# Mutating a minibinder against a Nocardia DUF6879 protein

The starting design was a 65-residue minibinder that lay with two helices against a DUF6879 domain-containing protein from Nocardia.

Target sequence: MRLLHGAEELRPVFATAERSAFHLETHDDYAAESESESLAAFRADETTDPGGEWFSGWTDHVAATVARGVAVRRARIVTEPHNLYTRYLLALSRHNVAAGEEIRYLPRKNADPTDATTEDFWLFDEQAVAFSLFDAHGIWAGAALTDEPVIVAHAVAIRDRVWSASIPFGEYMNP

Starting design: MKKLTDDEDQELLEELFKKSKEEASNSPDPLELYRFSVKYIVAFAYFISSDVDDPDDFLNKLDRI

The two are predicted to dock like this:
């Protein structure tokens, strides 16, 4: 496995993707330094749009990736009723979708327990997996990249189960 | 408090992945490699960011998913 130190080392992996990038998210709460002000503002007033210039680095990267013909997909396994962080993610998701992501939400009660308890990952072209690294404070610290065939095959199986069971963002917001 | 260098972090990650392969080889279930790899990746991320400076003590305490 190869250690990737933060976004600077992860983003070049997207440049090698030719067909798809899929992200699995299994946590109800995350910490990231880049969103700390946005999250604090949202906590103070949940009517605020949490998207802004701080998020443009990601949304511009997604738009460029999608413009190359690469499908960027995200599935979030969430607990209901939603906590503050999940409500924040739902409000932020409009910006992801506007950038070209396909986002789906899966209530944790409807997920296969083994899929719901695995670690977050990116799956590239069904050929490589980058597992998310969360430090002792719960802050995203980078990724562990592998192309090991057995690991990739299992991540593909998780993606297929989760994606087929999940609800498109627009439908999830307006059932 | 002294943390590992980037090269030492990479070496530890490679050693943990080697351990994952060894433990998975003891099971007829071909998917055990995924389970052990996730277990050790989660533990690795916790270790490299903590104030723990003893890799052997850390390795001896690995009992989490």
């Amino acid at each position: 496995m190869r250690l990737l130190h933060g976004a600077e080392e992860l983003r070049p992996v997207f440049a090698t993707a030719e067909r798809s990038a899929f992200h699995l998210e299994t946590h109800d709460d995350y910490a990231a330094e880049s969103e700390s002000e946005s999250l604090a503002a949202f906590r103070a007033d949940e009517t605020t749009d949490p998207g802004g210039e701080w998020f443009s680095g990601w949304t511009d990267h997604v738009a460029a990736t999608v413009a190359r013909g690469v499908a960027v997909r995200r599935a979030r396994i969430v607990t209901e009723p939603h906590n503050l962080y999940t409500r924040y993610l739902l409000a932020l998701s409009r910006h992801n979708v506007a950038a070209g992501e396909e986002i789906r939400y899966l209530p944790r009660k409807n997920a296969d327990p083994t899929d719901a308890t695995t670690e977050d990952f990116w799956l590239f072209d069904e050929q490589a997996v980058a597992f998310s690294l969360f430090d002792a404070h719960g802050i995203w610290a980078g990724a562990a990249l592998t192309d090991e065939p057995v690991i990739v095959a299992h991540a593909v199986a998780i993606r297929d189960r989760v994606w087929s069971a999940s609800i498109p963002f627009g439908e999830y917001m307006n059932p | 408090m002294k943390k590992l260098t980037d090269d030492e972090d990479q070496e530890l990650l490679e050693e943990l992945f080697k351990k994952s392969k060894e433990e998975a080889s003891n099971s007829p279930d071909p998917l055990e490699l995924y389970r052990f790899s996730v277990k050790y990746i989660v533990a690795f991320a916790y270790f490299i960011s903590s104030d723990v400076d003893d890799p052997d003590d850390f390795l001896n305490k690995l009992d989490r998913i």

Binder helix 1 ran along the target's N-terminal residues and reached its Glu148. Helix 2 covered a largely hydrophobic surface formed by the target's strand residues Phe131 and Leu133 and helical residues Val150, Ile151, His154 and Ile158, ending near the Ala136 loop. All structures here are models, and the outcomes drawn from them are predictions, not measurements. Each variant was compared with the parent sequence, meaning the best design up to that point.

## F17A, Y34F and F44E

This variant scored far below the parent and had no reliable pose. Binder Phe17 had covered target Met1, Glu148 and Ile151, Tyr34 had hydrogen-bonded to target Thr118, and Phe44 had touched target Leu3 and Leu133. Removing two rings and a hydroxyl together left no single culprit.

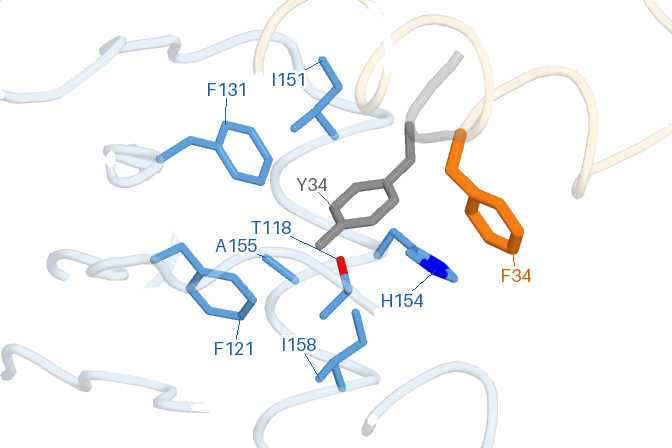
Y34F laid onto the parent's pose near target Thr118, Phe131 and His154, with the old side chain gray, the new one orange and target residues blue. The close-ups each come from a single predicted structure, whose polar contacts are dashed; only those that persist from model to model count as bonds in the text.

## E14Y

The calculation strongly disfavored E14Y. Glu14, on binder helix 1, had only grazed target Met1, yet the tyrosine variant could not be docked with confidence. The contacts did not explain why.

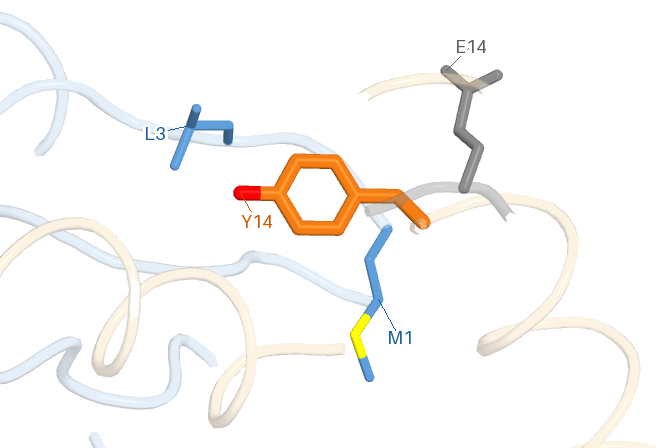
E14Y laid onto the parent's pose beside target Met1 and Leu3.

## L13V, Y34F and V38T

Predicted binding was greatly reduced. Binder Val13 still touched target Met1 and Leu3. Phe34 gained contact with target Phe121 and Ala155 but could not hydrogen-bond to Thr118, while the more polar Thr38 traded target Phe131 for Glu119. Either loss may have mattered.

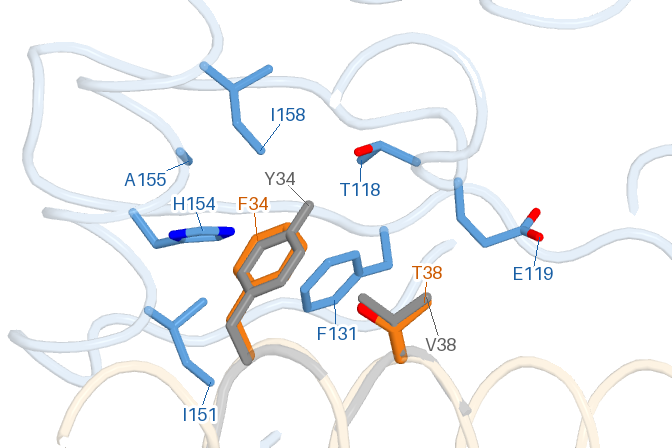
Y34F and V38T among target Thr118, Glu119, Phe131 and Ile151.

## S37E

S37E underperformed by a wide margin in silico, leaving no dependable pose. Ser37, on binder helix 2, had sat just within reach of target Met1 and Ile151. A longer, charged side chain probably fitted poorly between those nonpolar residues.

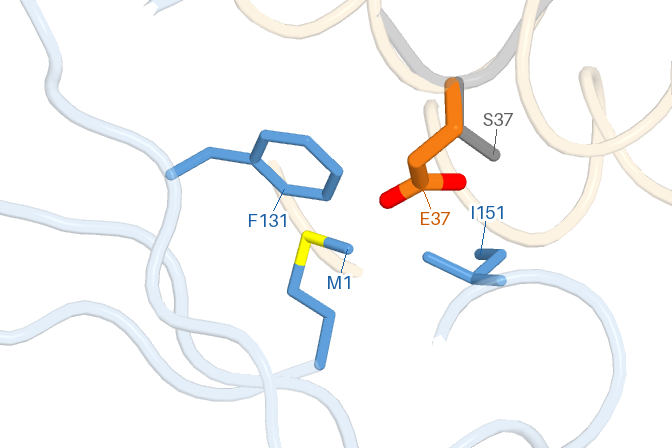
S37E beside target Met1, Phe131 and Ile151.

## K21H

This mutation scored far below the parent, and its placement was uncertain. Lys21, on binder helix 1, had formed a salt bridge with target Glu148. Histidine, shorter and mostly neutral, was likely a poor substitute.

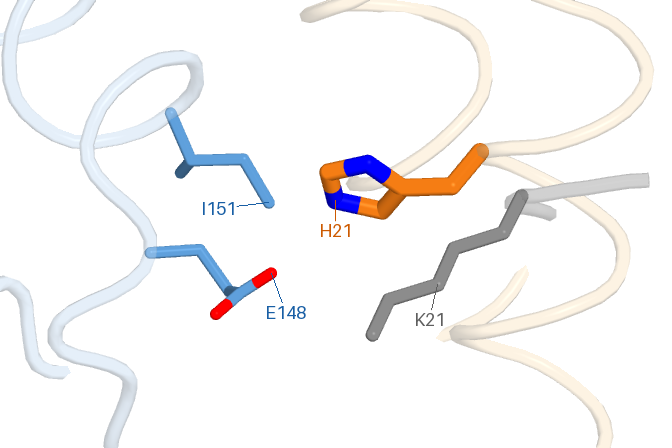
K21H near target Glu148 and Ile151.

## Y46W

Predicted binding was essentially unchanged by Y46W. Tyr46, late in binder helix 2, had rested on target Ala136, and tryptophan also reached Asp135. Extra aromatic surface against this loop apparently added little, and the mutation was not kept.

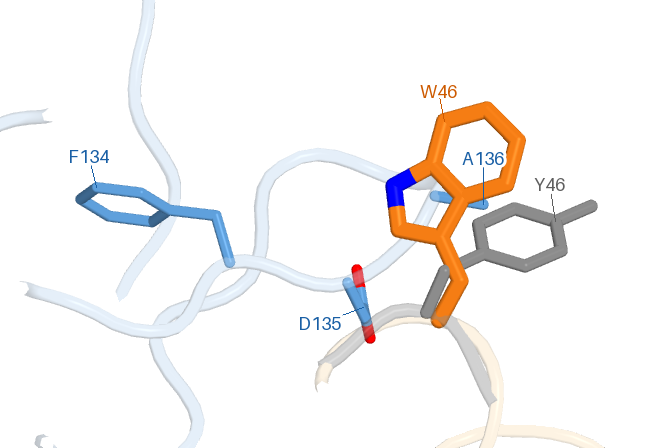
Y46W against target Phe134, Asp135 and Ala136.

## D6L, P30I and Y34T

The combination was heavily disfavored by the calculation and yielded no trustworthy complex. Binder Asp6 had touched target His5, and Pro30 had brushed target Val150. Losing the Tyr34 ring from between target Phe131 and His154 was a plausible, though not isolated, cause.

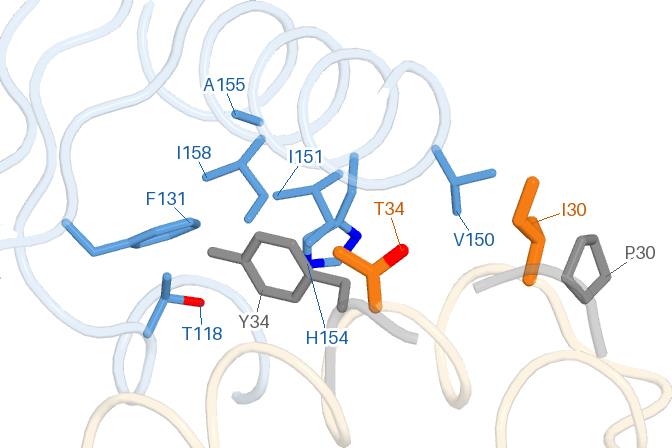
Y34T and P30I near target Phe131, Val150, Ile151 and His154.

## Q10A

Q10A sharply reduced predicted binding, and the pose became unreliable. Gln10, on binder helix 1, had hydrogen-bonded to the backbone of target Met1 and Leu3 while lying against Arg2. Alanine has no side-chain groups for those bonds, which probably explained the drop.

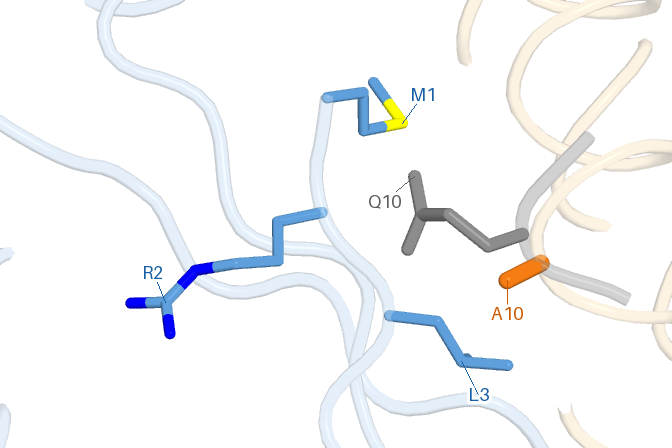
Q10A facing target Met1, Arg2 and Leu3.

## Q10V

Valine at binder position 10 also scored far below the parent, again without a credible pose. It offered more bulk than alanine but nothing polar for the target backbone, suggesting that glutamine's amide was what counted.

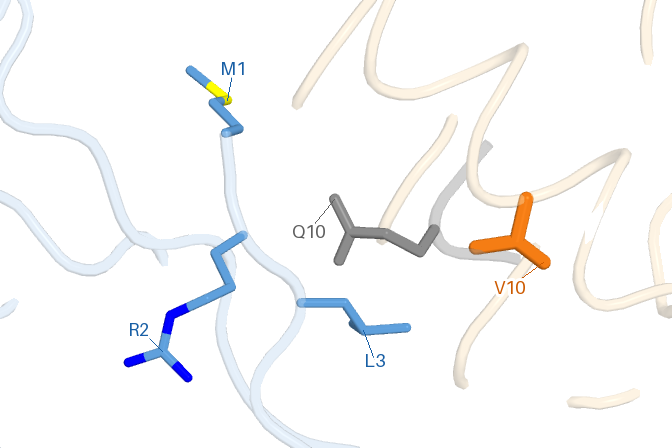
Q10V laid onto the parent's pose at target Met1, Arg2 and Leu3.

## Q10D, Y34E and I41P

These mutations severely underperformed in silico, and no convincing complex emerged. Binder Asp10 lacked glutamine's reach and hydrogen-bond donor, and Glu34 brought charge to a mostly nonpolar site. Proline, a helix breaker, replaced Ile41, which had touched target Met1, Phe131 and Ala144. Any of these could have sufficed.

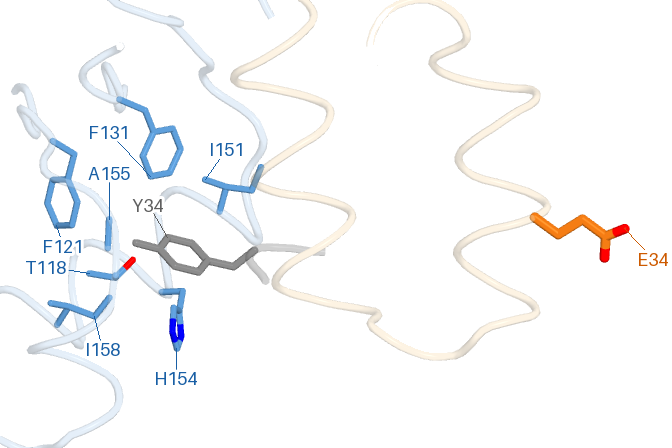
Y34E laid onto the parent's pose among target Thr118, Phe131, Ile151 and Ile158.

## D6H, L33F and F44L

Predicted binding fell steeply. Binder His6 stayed on target His5, and Phe33 kept leucine's partners, target Glu148, Val150 and Ile151. Leu44, however, no longer held target Leu3 or Leu133. That loss was the likeliest cause, and small gains elsewhere, including binder Ile41 reaching Leu133, evidently did not compensate.

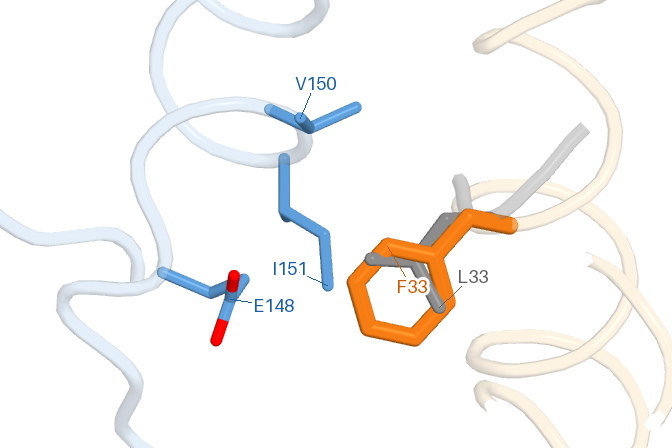
L33F against target Glu148, Val150 and Ile151.

## L33K

The calculation strongly disfavored L33K and could not settle on a pose. Although target Glu148 offered a possible charge partner, binder Leu33 had also covered target Val150 and Ile151, which presumably needed a nonpolar neighbor.

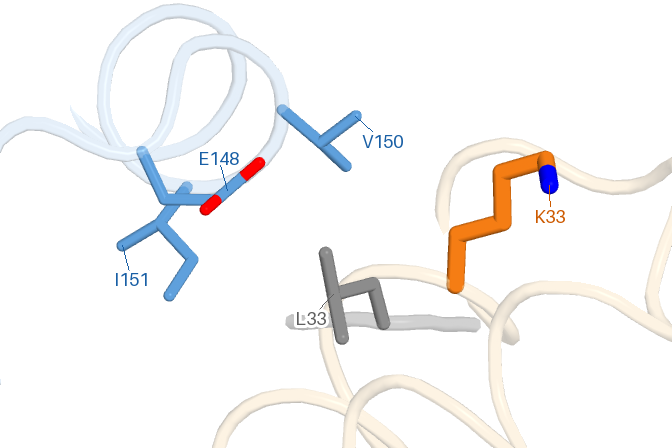
L33K next to target Glu148, Val150 and Ile151.

## D6R, L13V and L33F

This variant scored about level with the parent and was not carried forward. Binder Arg6 kept target His5 and added a salt bridge to target Glu9, while Val13 and Phe33 retained their positions' contacts. L13V and L33F therefore seemed tolerable, unless the new bridge masked a cost, which pointed toward the other mutations in their earlier combinations.

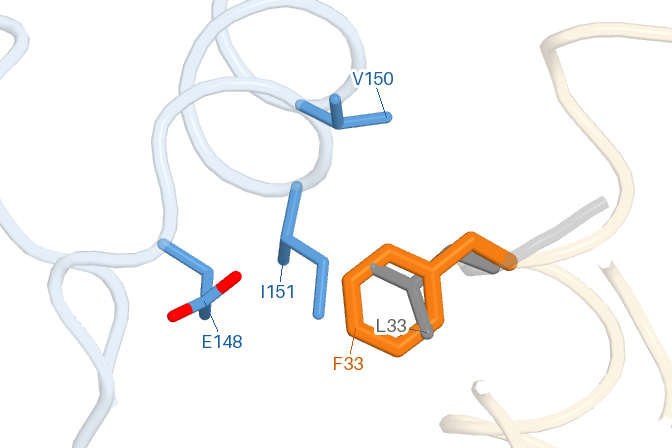
L33F beside target Glu148, Val150 and Ile151.

## Y46K

Y46K improved predicted binding and became the parent sequence. Binder Lys46 touched target Ala136, as tyrosine had, while binder Phe44 lost contact with target Leu133, so the contacts did not account for the gain. Attraction to nearby target Asp135, unavailable to tyrosine or tryptophan, might have helped, but no salt bridge appeared.

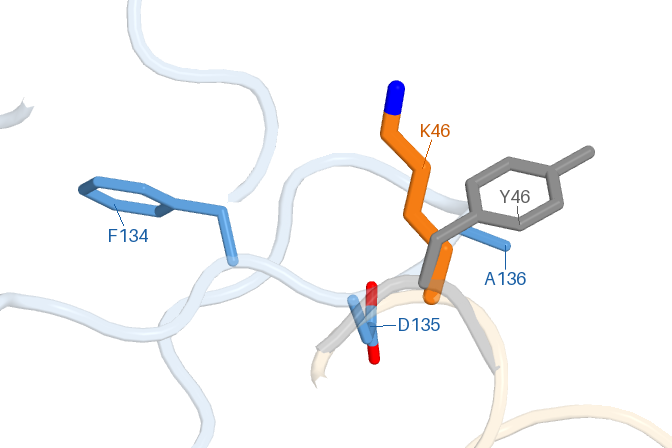
Y46K by target Phe134, Asp135 and Ala136.

## L13S, F17A and Y34A

This trio scored far below the new parent and had no reliable pose. Binder Leu13 and Phe17 had flanked target Met1, and Tyr34 had filled the site around target Phe131 and Ile151. Shrinking all three probably removed too much hydrophobic packing.

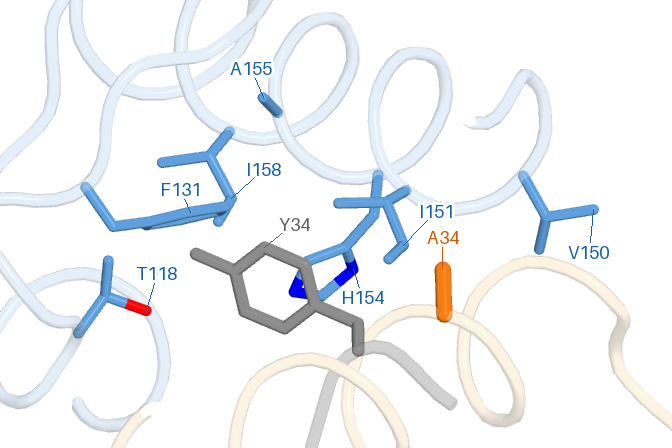
Y34A near target Thr118, Phe131, Ile151 and His154.

## Y34S

Y34S underperformed markedly in silico. Binder Ser34 touched target Ile151 and hydrogen-bonded to His154, but no longer reached Thr118, Phe131 or Ile158. Neighboring binder Leu33 also lost target Val150. A hydroxyl without a ring to fill the site was apparently insufficient.

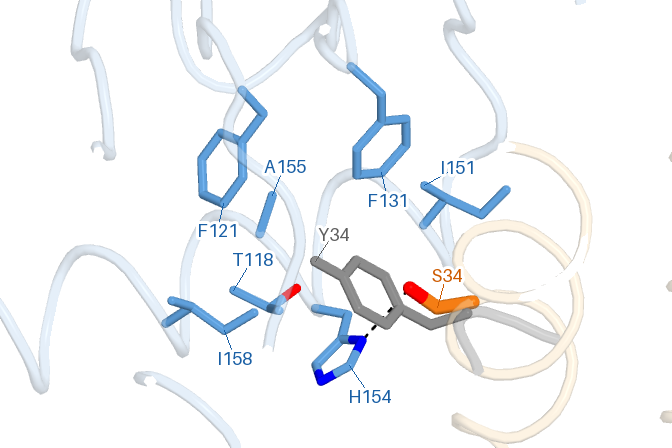
Y34S among target Thr118, Phe131, Ile151 and His154.

## D9F, F17R and A45V

Predicted binding was much reduced, with no dependable placement. Binder Asp9 had only skimmed target Leu3. Arg17 put a charge where phenylalanine had covered target Met1 and Ile151, and branched Val45 may have crowded target Leu133 and Phe134, against which alanine had rested. Their effects could not be separated.

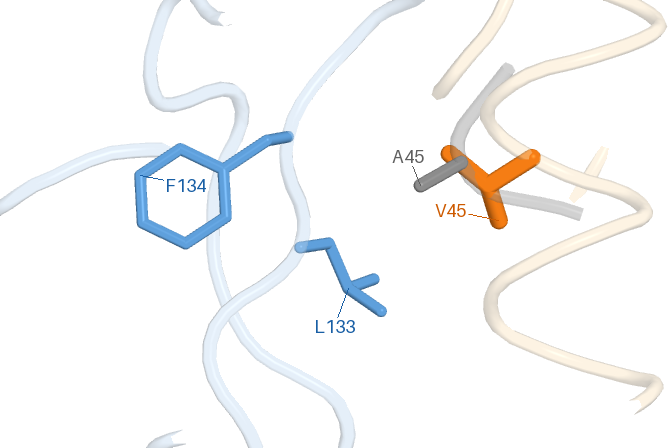
A45V against target Leu133 and Phe134.

## Y34W, R35Y and I41L

The calculation favored this variant, and all three mutations were kept. Binder Trp34 preserved the hydrogen bond to target Thr118 and extended its packing to Phe121 and Ala155. Leu41 added target Leu133 to isoleucine's partners, while Tyr35, like arginine before it, made no lasting target contact. Binder Val42 lost target Glu119, and Ser49 lost its bond to the target's Ala136 backbone. Fuller packing with the Thr118 bond intact plausibly outweighed those losses, though no mutation was tested alone.

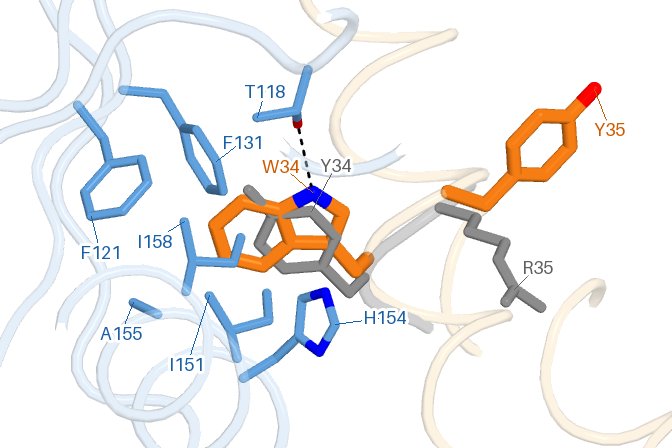
Y34W and R35Y near target Thr118, Phe121, Phe131 and Ala155.

## The resulting design

The best design carried Y34W, R35Y, I41L and Y46K. It scored far above the start, with a confidently modeled interface.

Final sequence: MKKLTDDEDQELLEELFKKSKEEASNSPDPLELWYFSVKYLVAFAKFISSDVDDPDDFLNKLDRI

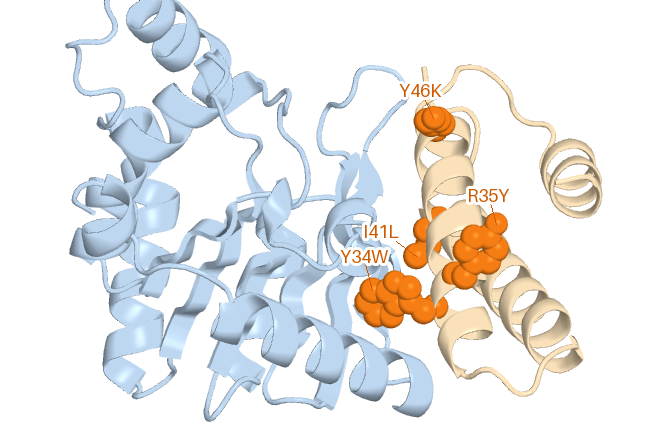
The final complex, with the target pale blue, the binder pale orange and side chains that differ from the start as orange spheres.

## What this target wants from a binder

On binder helix 2, the predictions favored a large aromatic at position 34 that could both fill the site around target Phe131, Ile151, His154 and Ile158 and hydrogen-bond to Thr118. The best design used tryptophan, supported by nonpolar residues at 33, 38 and 41, phenylalanine at 44 and a small alanine at 45. Lysine was preferred to aromatics at 46.

On helix 1, they favored Gln10 for bonding to the target's N-terminal backbone, Lys21 for pairing with target Glu148, and hydrophobic residues at 13 and 17 around target Met1. The evidence for positions 13, 17, 38, 41, 44 and 45 came only from combined mutations.

The calculations argued against small or acidic residues at 34, lysine at 33, glutamate at 37, tyrosine at 14, and giving up the polar contacts at 10 or 21. Even positions that hardly touched the target were not always free to change.